Engineer: The target is a NifB/NifX family molybdenum-iron cluster-binding protein from Eubacteriales.

Target sequence: MKIAIPANEQRSEAGICPSFGRAPWYAIFDTLSEELHFMENTAANSPGGAGIKAAQLLVDKGVKAVLAPRCGENAAQVLEPAGIEIFRTKSEDMLENIKAFQETELDLLEEIHPGYHGK

Starting minibinder: SRSIYEVIGEALEKARPLVEGDPALRAMWERLSAEFEEAKREGRLPRDEERYMRRIEKALEKALEAAAAGDPKKARSVTQQLLWPIEDALKAMD

The two are predicted to dock like this:
Amino acid sequence: MKIAIPANEQRSEAGICPSFGRAPWYAIFDTLSEELHFMENTAANSPGGAGIKAAQLLVDKGVKAVLAPRCGENAAQVLEPAGIEIFRTKSEDMLENIKAFQETELDLLEEIHPGYHGK
Amino acid sequence: SRSIYEVIGEALEKARPLVEGDPALRAMWERLSAEFEEAKREGRLPRDEERYMRRIEKALEKALEAAAAGDPKKARSVTQQLLWPIEDALKAMD
């Protein structure tokens, strides 16, 4: 299955981007192959609706889970109806959080904030 | 030592009551159960059994803990997280 992580750059060492909708990249991890690939977030510079558009990109990619430190209400309104769960990251380290996810050690992101966008 | 068939079989058996009230998880559980019985019947095995066994055992432990704690949203999430490594293991048997 595929999971998505908002990324600062197209490399895991640059860490997790705190902004879901305006992250420049998404890291896409396949739990079966254990391959990590990067997808450009074409919604990152959108004048409006970046969170909605970014969430739709992940739906279209077939992502089943998102690992993020925060997520805005607009993105969650697309992700949750599509059955995509959002897990709270423990740190900025991408590979550490992927490992924690695969060990069932990440908790759901319980706080979806109205108007939240990388605050 | 246990086989991957014993690990998947136990996990599916113990997940059955956990998926009962969720139509989407029950449907996934039914599909994975059918795929598991077919894989057993055909003697199919993944290349790296230990990798999948550890993930499934860890996820089962977490699913049972969450069910006992009485948090329905968390229990549903960890139950789905158990079904994912089972599905990966079965796909690796192809």

Analyst: All structures and binding effects here are computed estimates, untested by experiment.

Engineer: Summarise what p.Gln81Met, in the binder's helix 4, does to binding.

Analyst: Predicted binding is greatly reduced. Gln81 rests against target Phe87 and Thr104, whereas methionine keeps only Phe87. Binder Arg51 also loses its hydrogen bonds to the target backbone, and binder Lys73 leaves target Leu108. The polar amide may help seat the helix.

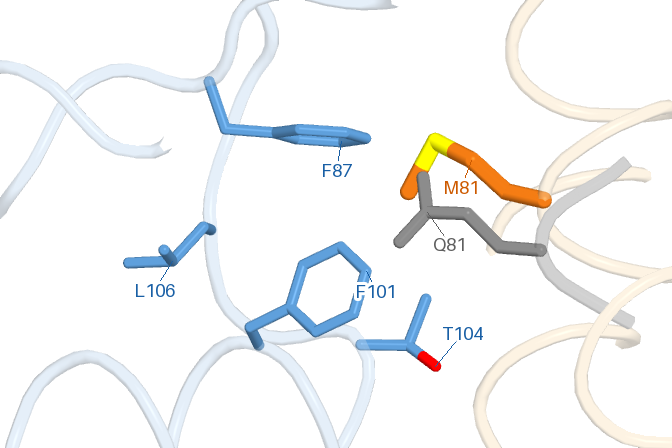
The p.Gln81Met site, with the old side chain gray, the new one orange, and target Phe87, Phe101, Thr104 and Leu106 blue. Here and below, any dashes link polar atoms that lie close in one sampled model; the text follows the consensus of the predictions, so the two can differ.

Engineer: Does p.Asp94Gln, at the binder's C-terminus, hurt or help?

Analyst: Neither, as modelled. This loop position makes no lasting target contact with either side chain, which probably explains why its charge matters little.

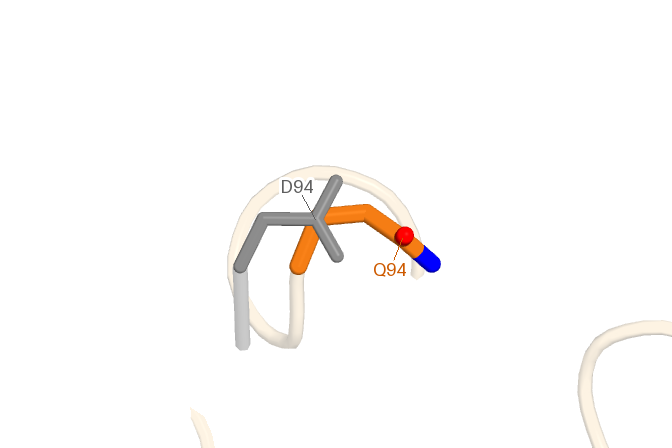
The p.Asp94Gln site, with no target residue near enough to draw.

Engineer: How does p.Gln80Lys, in helix 4, affect the bound state?

Analyst: Its predicted stability is essentially unaltered. Glutamine hydrogen-bonds to target Glu85. Lysine forms a salt bridge there and bonds to the backbone of target Gly83, apparently an even exchange.

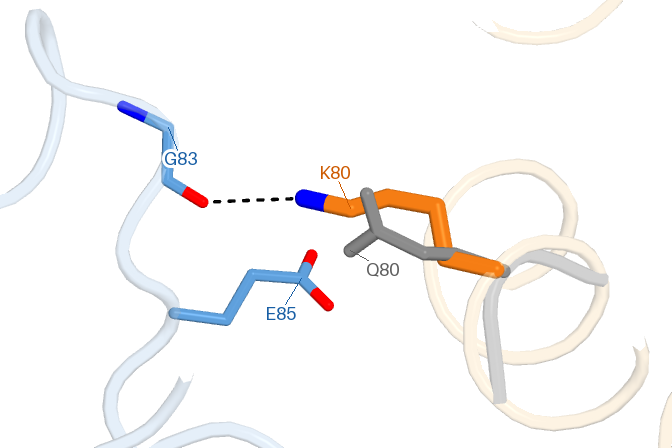
The p.Gln80Lys substitution beside target Gly83 and Glu85.

Engineer: Is binding stronger or weaker with p.Arg51Met, in helix 3?

Analyst: About equal, by prediction. Arginine pairs with target Glu34 and hydrogen-bonds to the backbone of target Thr31 and Leu32, while methionine only grazes Glu34. Those polar links appear dispensable.

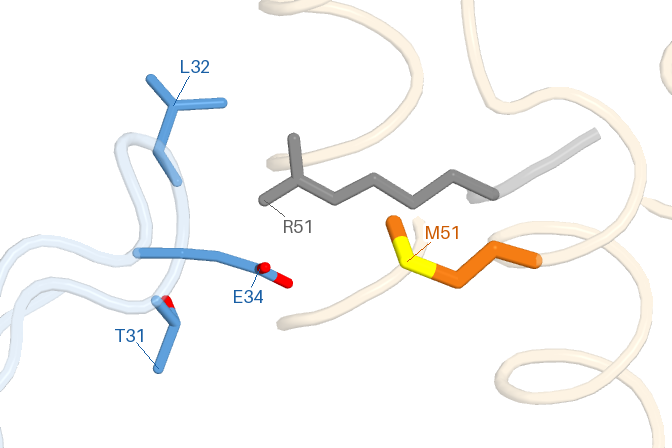
The p.Arg51Met substitution with target Thr31, Leu32 and Glu34.

Engineer: Estimate whether p.Asp88Gly, in helix 4, improves, impairs or maintains binding.

Analyst: It is predicted to impair binding. Aspartate hydrogen-bonds to target Thr31 and the backbone of target Met1, but glycine merely brushes target Leu32. Binder Arg51 loses contacts too. The missing polar side chain is a likely cause, and glycine may also loosen the helix.

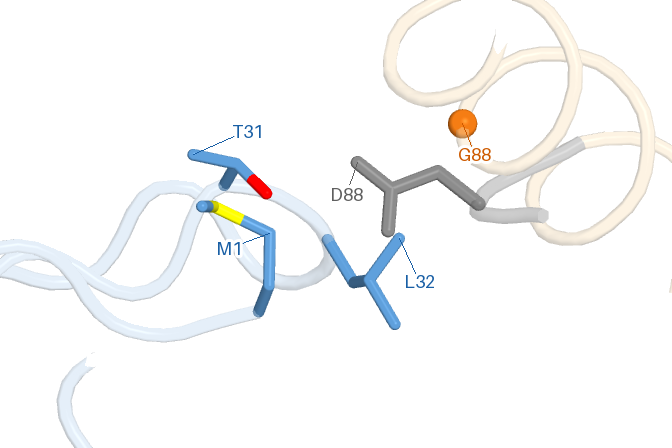
The p.Asp88Gly site facing target Met1, Thr31 and Leu32.

Engineer: What is the binding consequence of p.Tyr52Phe, in helix 3?

Analyst: Enhanced binding is predicted, so this variant replaces the starting design as the current lead. Tyrosine hardly reaches target Leu32, while phenylalanine settles against it. Removing the hydroxyl plausibly suits that nonpolar neighbour. Binder Arg55 also gains a hydrogen bond to the backbone of target Thr31.

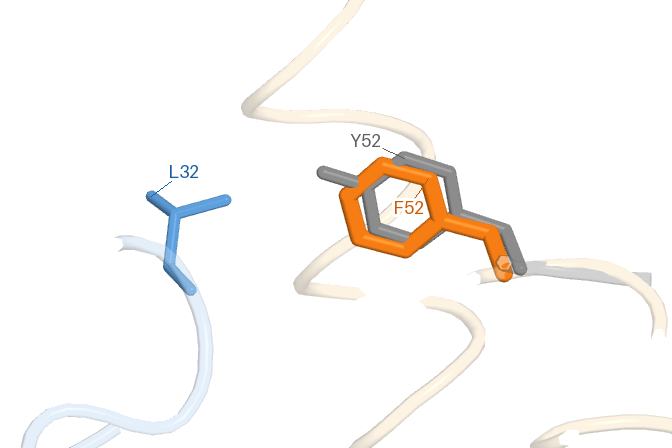
The p.Tyr52Phe substitution next to target Leu32.

Engineer: Does adding p.Val78Ala, in helix 4, help or hurt that lead?

Analyst: Neither, in the predictions. Valine only skims target Thor104, so alanine gives up little by losing touch. Elsewhere, binder Lys74 gains a salt bridge to target Glu110. The substitution is not kept.

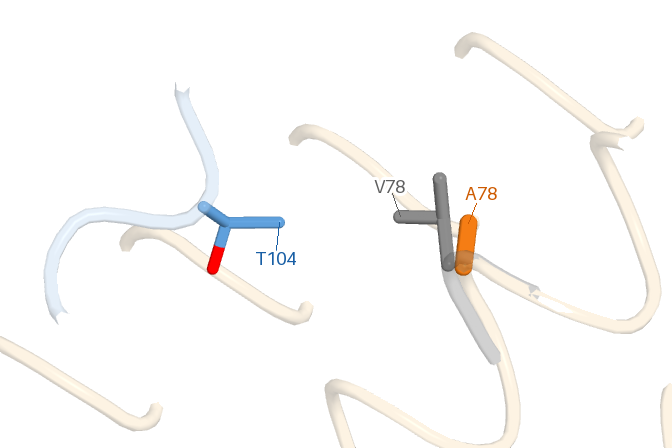
The p.Val78Ala site with target Thr104.

Engineer: How would you characterise the bound state with p.Pro85Lys, in helix 4?

Analyst: It is predicted to be stabilised, and Lys85 joins Phe52 in the current lead. Proline has no stable target contact, while lysine lightly touches target Phe101, Gln102 and Thr104. Binder Arg55 gains salt bridges to target Glu34 and Glu103, although binder Arg51 loses its bonds to the target backbone. Relieving a helical proline may contribute, as may placing a long, positive side chain near an acidic surface.

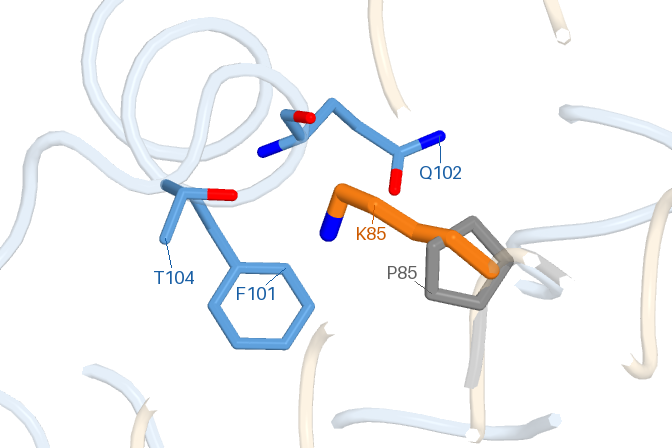
The p.Pro85Lys substitution near target Phe101, Gln102 and Thr104.

Engineer: Pick the word for binding with p.Asp88Thr: stronger or weaker?

Analyst: Neither; it is computed to be about equal, and the lead stands. Like aspartate, threonine hydrogen-bonds to target Thr31 and lies against target Leu32. This suggests that a small polar group suffices without the negative charge.

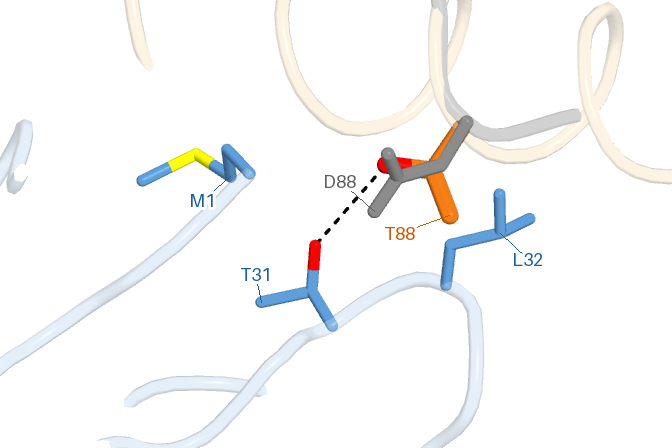
The p.Asp88Thr substitution with target Met1, Thr31 and Leu32.

Engineer: Would p.Gln80Arg improve, impair or maintain binding?

Analyst: It is expected to maintain it. In the current lead, glutamine only grazes target Glu85. Arginine makes a salt bridge there and a hydrogen bond to the backbone of target Gly83. As with lysine, the cost of shedding water may cancel the gain, and Gln80 stays.

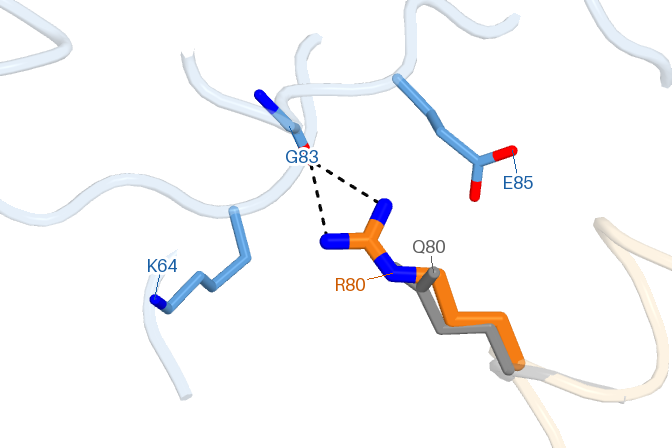
The p.Gln80Arg site among target Lys64, Gly83 and Glu85.

Engineer: Summarise the effect of p.Lys62Asp, in helix 3.

Analyst: Reduced binding is predicted. Lysine lies against target Thr104, and aspartate hydrogen-bonds to it instead. However, binder Arg55 loses its salt bridge to target Glu103, and binder Lys58 loses packing against target Glu103 and Glu105. A negative charge is probably unwelcome beside these glutamates.

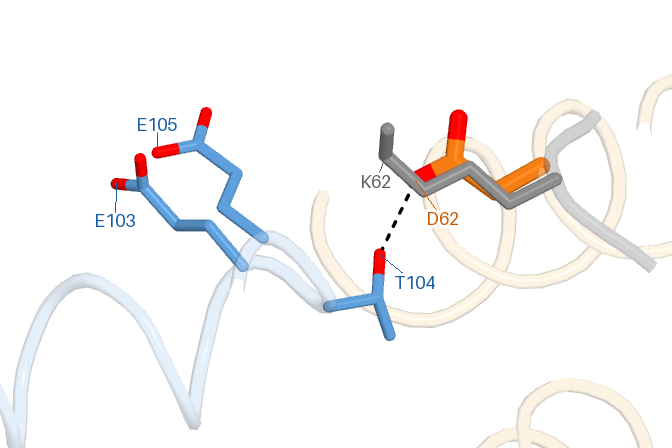
The p.Lys62Asp substitution opposite target Glu103, Thr104 and Glu105.

Engineer: Say whether p.Asp88Ile hurts or helps.

Analyst: It hurts predicted binding. Isoleucine still sits against target Thr31 and Leu32, but its side chain cannot hydrogen-bond. With threonine tolerated and glycine also worse, the bond to Thr31 looks like the feature that matters.

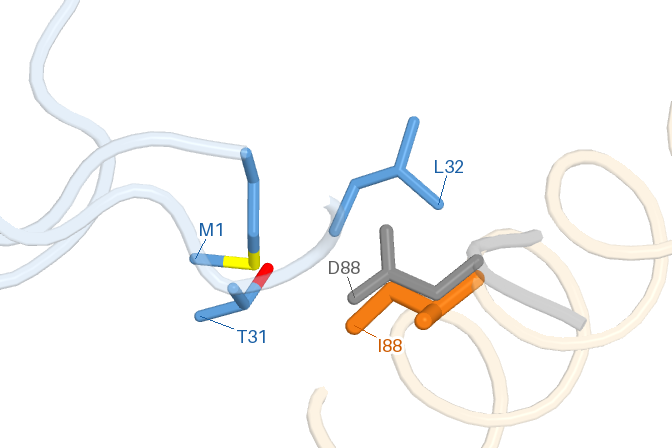
The p.Asp88Ile site alongside target Met1, Thr31 and Leu32.

Engineer: What impact does p.Lys74Asn, in helix 4, have on the bound state?

Analyst: Its modelled stability is about the same. Lysine's salt bridge to target Asp107 disappears, and asparagine finds no steady partner. Binder Asp88 regains its bond to the backbone of target Met1, while binder Ala59 leaves target Thr104. The bridge seems either minor or compensated.

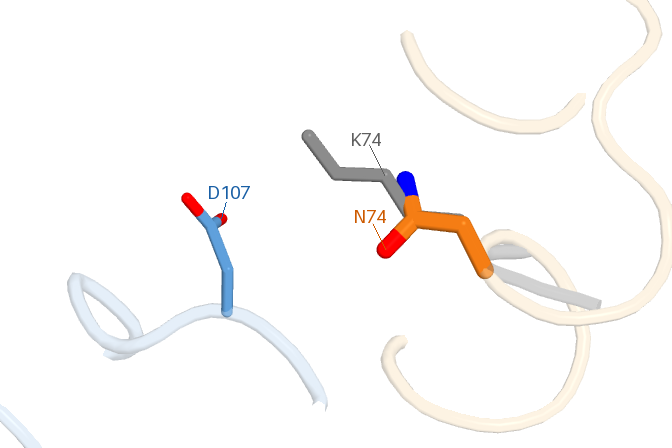
The p.Lys74Asn substitution near target Asp107.

Engineer: Stronger or weaker with p.Lys91Asp, late in helix 4?

Analyst: Weaker, by prediction. Lysine leans on target Leu32, which aspartate scarcely reaches. Lysine's long hydrocarbon stem probably covers leucine better than a short carboxylate can. The bond from binder Asp88 to the backbone of target Met1 returns here too, without rescuing the variant.

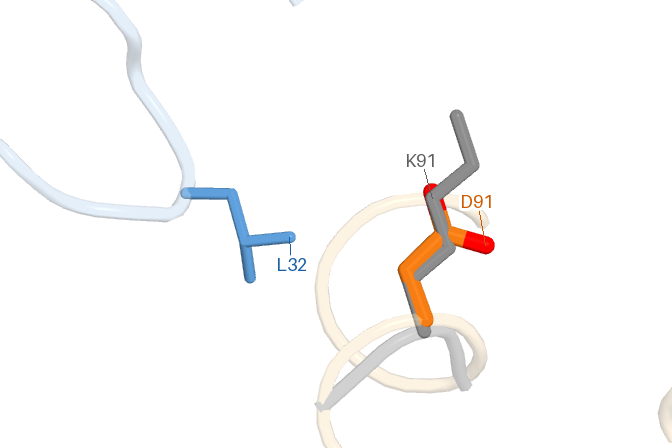
The p.Lys91Asp site beside target Leu32.

Engineer: What is your estimate for p.Ala59Lys, in helix 3?

Analyst: It is expected to impair binding. Alanine fits against target Thr104, while lysine hydrogen-bonds to it and to the backbone of target Gln102. Other contacts form nearby, but binder Lys74 loses its bridge to target Asp107, and binder Ser77 leaves target Leu108. The bulkier residue may shift how the helices sit.

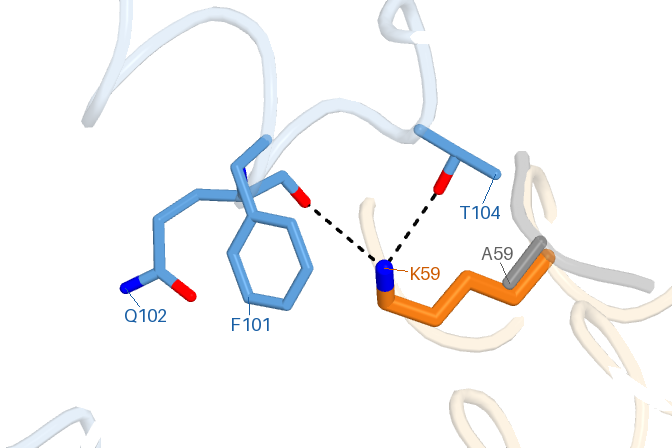
The p.Ala59Lys substitution with target Phe101, Gln102 and Thr104.

Engineer: Sum up the binding consequence of p.Lys85Arg.

Analyst: Predicted binding is essentially unaltered. Arginine replaces lysine's glancing contacts with hydrogen bonds to the backbone of target Phe101 and Gln102, while binder Arg55 loses its bridge to target Glu103. Either long, positive residue seems to serve, and the lead keeps lysine.

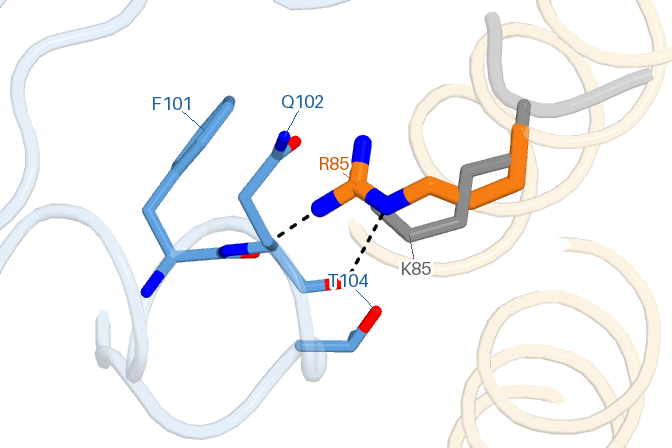
The p.Lys85Arg site facing target Phe101, Gln102 and Thr104.

Engineer: Does p.Arg55Tyr, in helix 3, hurt or help?

Analyst: Neither, as computed, so arginine stays. Tyrosine gives up the salt bridges to target Glu34 and Glu103, but hydrogen-bonds to Glu34 and still rests on target Gln102. Binder Arg51 recovers its bonds to the backbone of target Thr31 and Leu32, which may compensate.

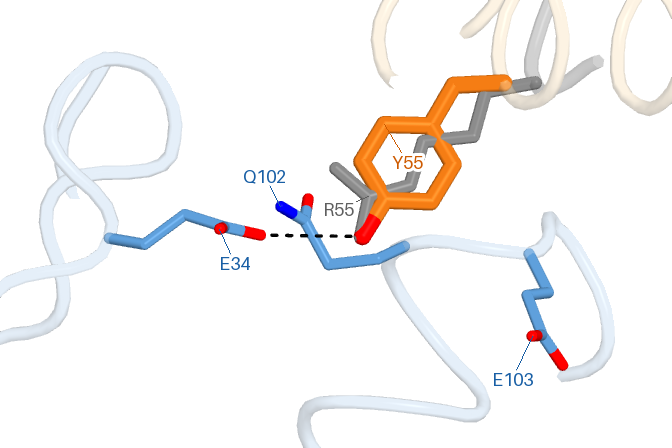
The p.Arg55Tyr substitution among target Glu34, Gln102 and Glu103.

Engineer: How would you characterise the impact of p.Lys85Val?

Analyst: The bound state is predicted to be destabilised. Valine loses lysine's light contacts with target Phe101, Gln102 and Thr104. The bridge from binder Arg55 to target Glu103 also goes, but that loss is tolerated with p.Lys85Arg. Reach, positive charge or valine's poorer fit in helices are likelier explanations.

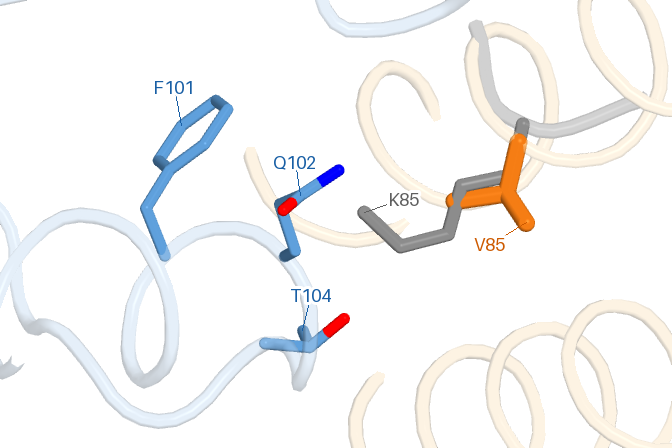
The p.Lys85Val site with target Phe101, Gln102 and Thr104.

Engineer: Which design is best overall?

Analyst: The p.Tyr52Phe + p.Pro85Lys variant, which is predicted to bind far better than the start and has a confidently modelled interface.

Final sequence: SRSIYEVIGEALEKARPLVEGDPALRAMWERLSAEFEEAKREGRLPRDEERFMRRIEKALEKALEAAAAGDPKKARSVTQQLLWKIEDALKAMD

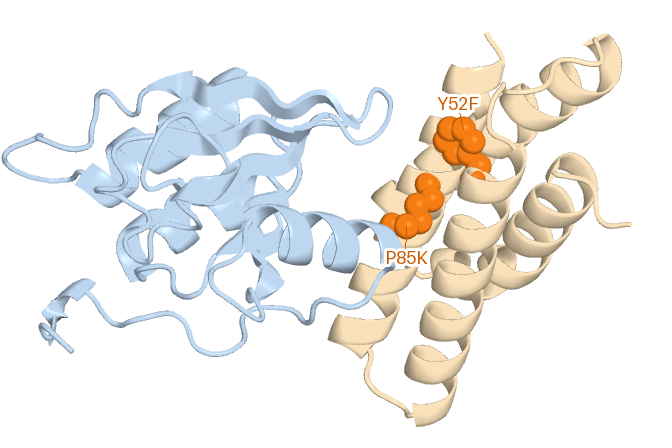
The final complex, with the target pale blue, the binder pale orange, and the side chains from p.Tyr52Phe + p.Pro85Lys as orange spheres.

Engineer: What does this target want from a binder?

Analyst: The modelled interface runs along binder helices 3 and 4. Binder Trp84 lies against target Met1, Lys64, Ala65 and Phe101, and binder Ser77 bonds to target Glu85, though no variant probes either binder position.

Around target Thr31 and Leu32, the predictions favour a binder with phenylalanine at 52, a small hydrogen-bonding residue at 88 and lysine's long chain at 91. Near target Phe87 and the stretch from Phe101 to Glu105, they favour glutamine at 81, lysine or arginine at 85, compact alanine at 59 and lysine at 62. Binder positions 51, 55, 74, 78, 80 and 94 tolerate the substitutions tried, so an extra salt bridge is no guarantee of a gain.

The predictions argue most strongly against methionine at 81, and also against aspartate at 62 or 91, lysine at 59, valine at 85, and glycine or isoleucine at 88.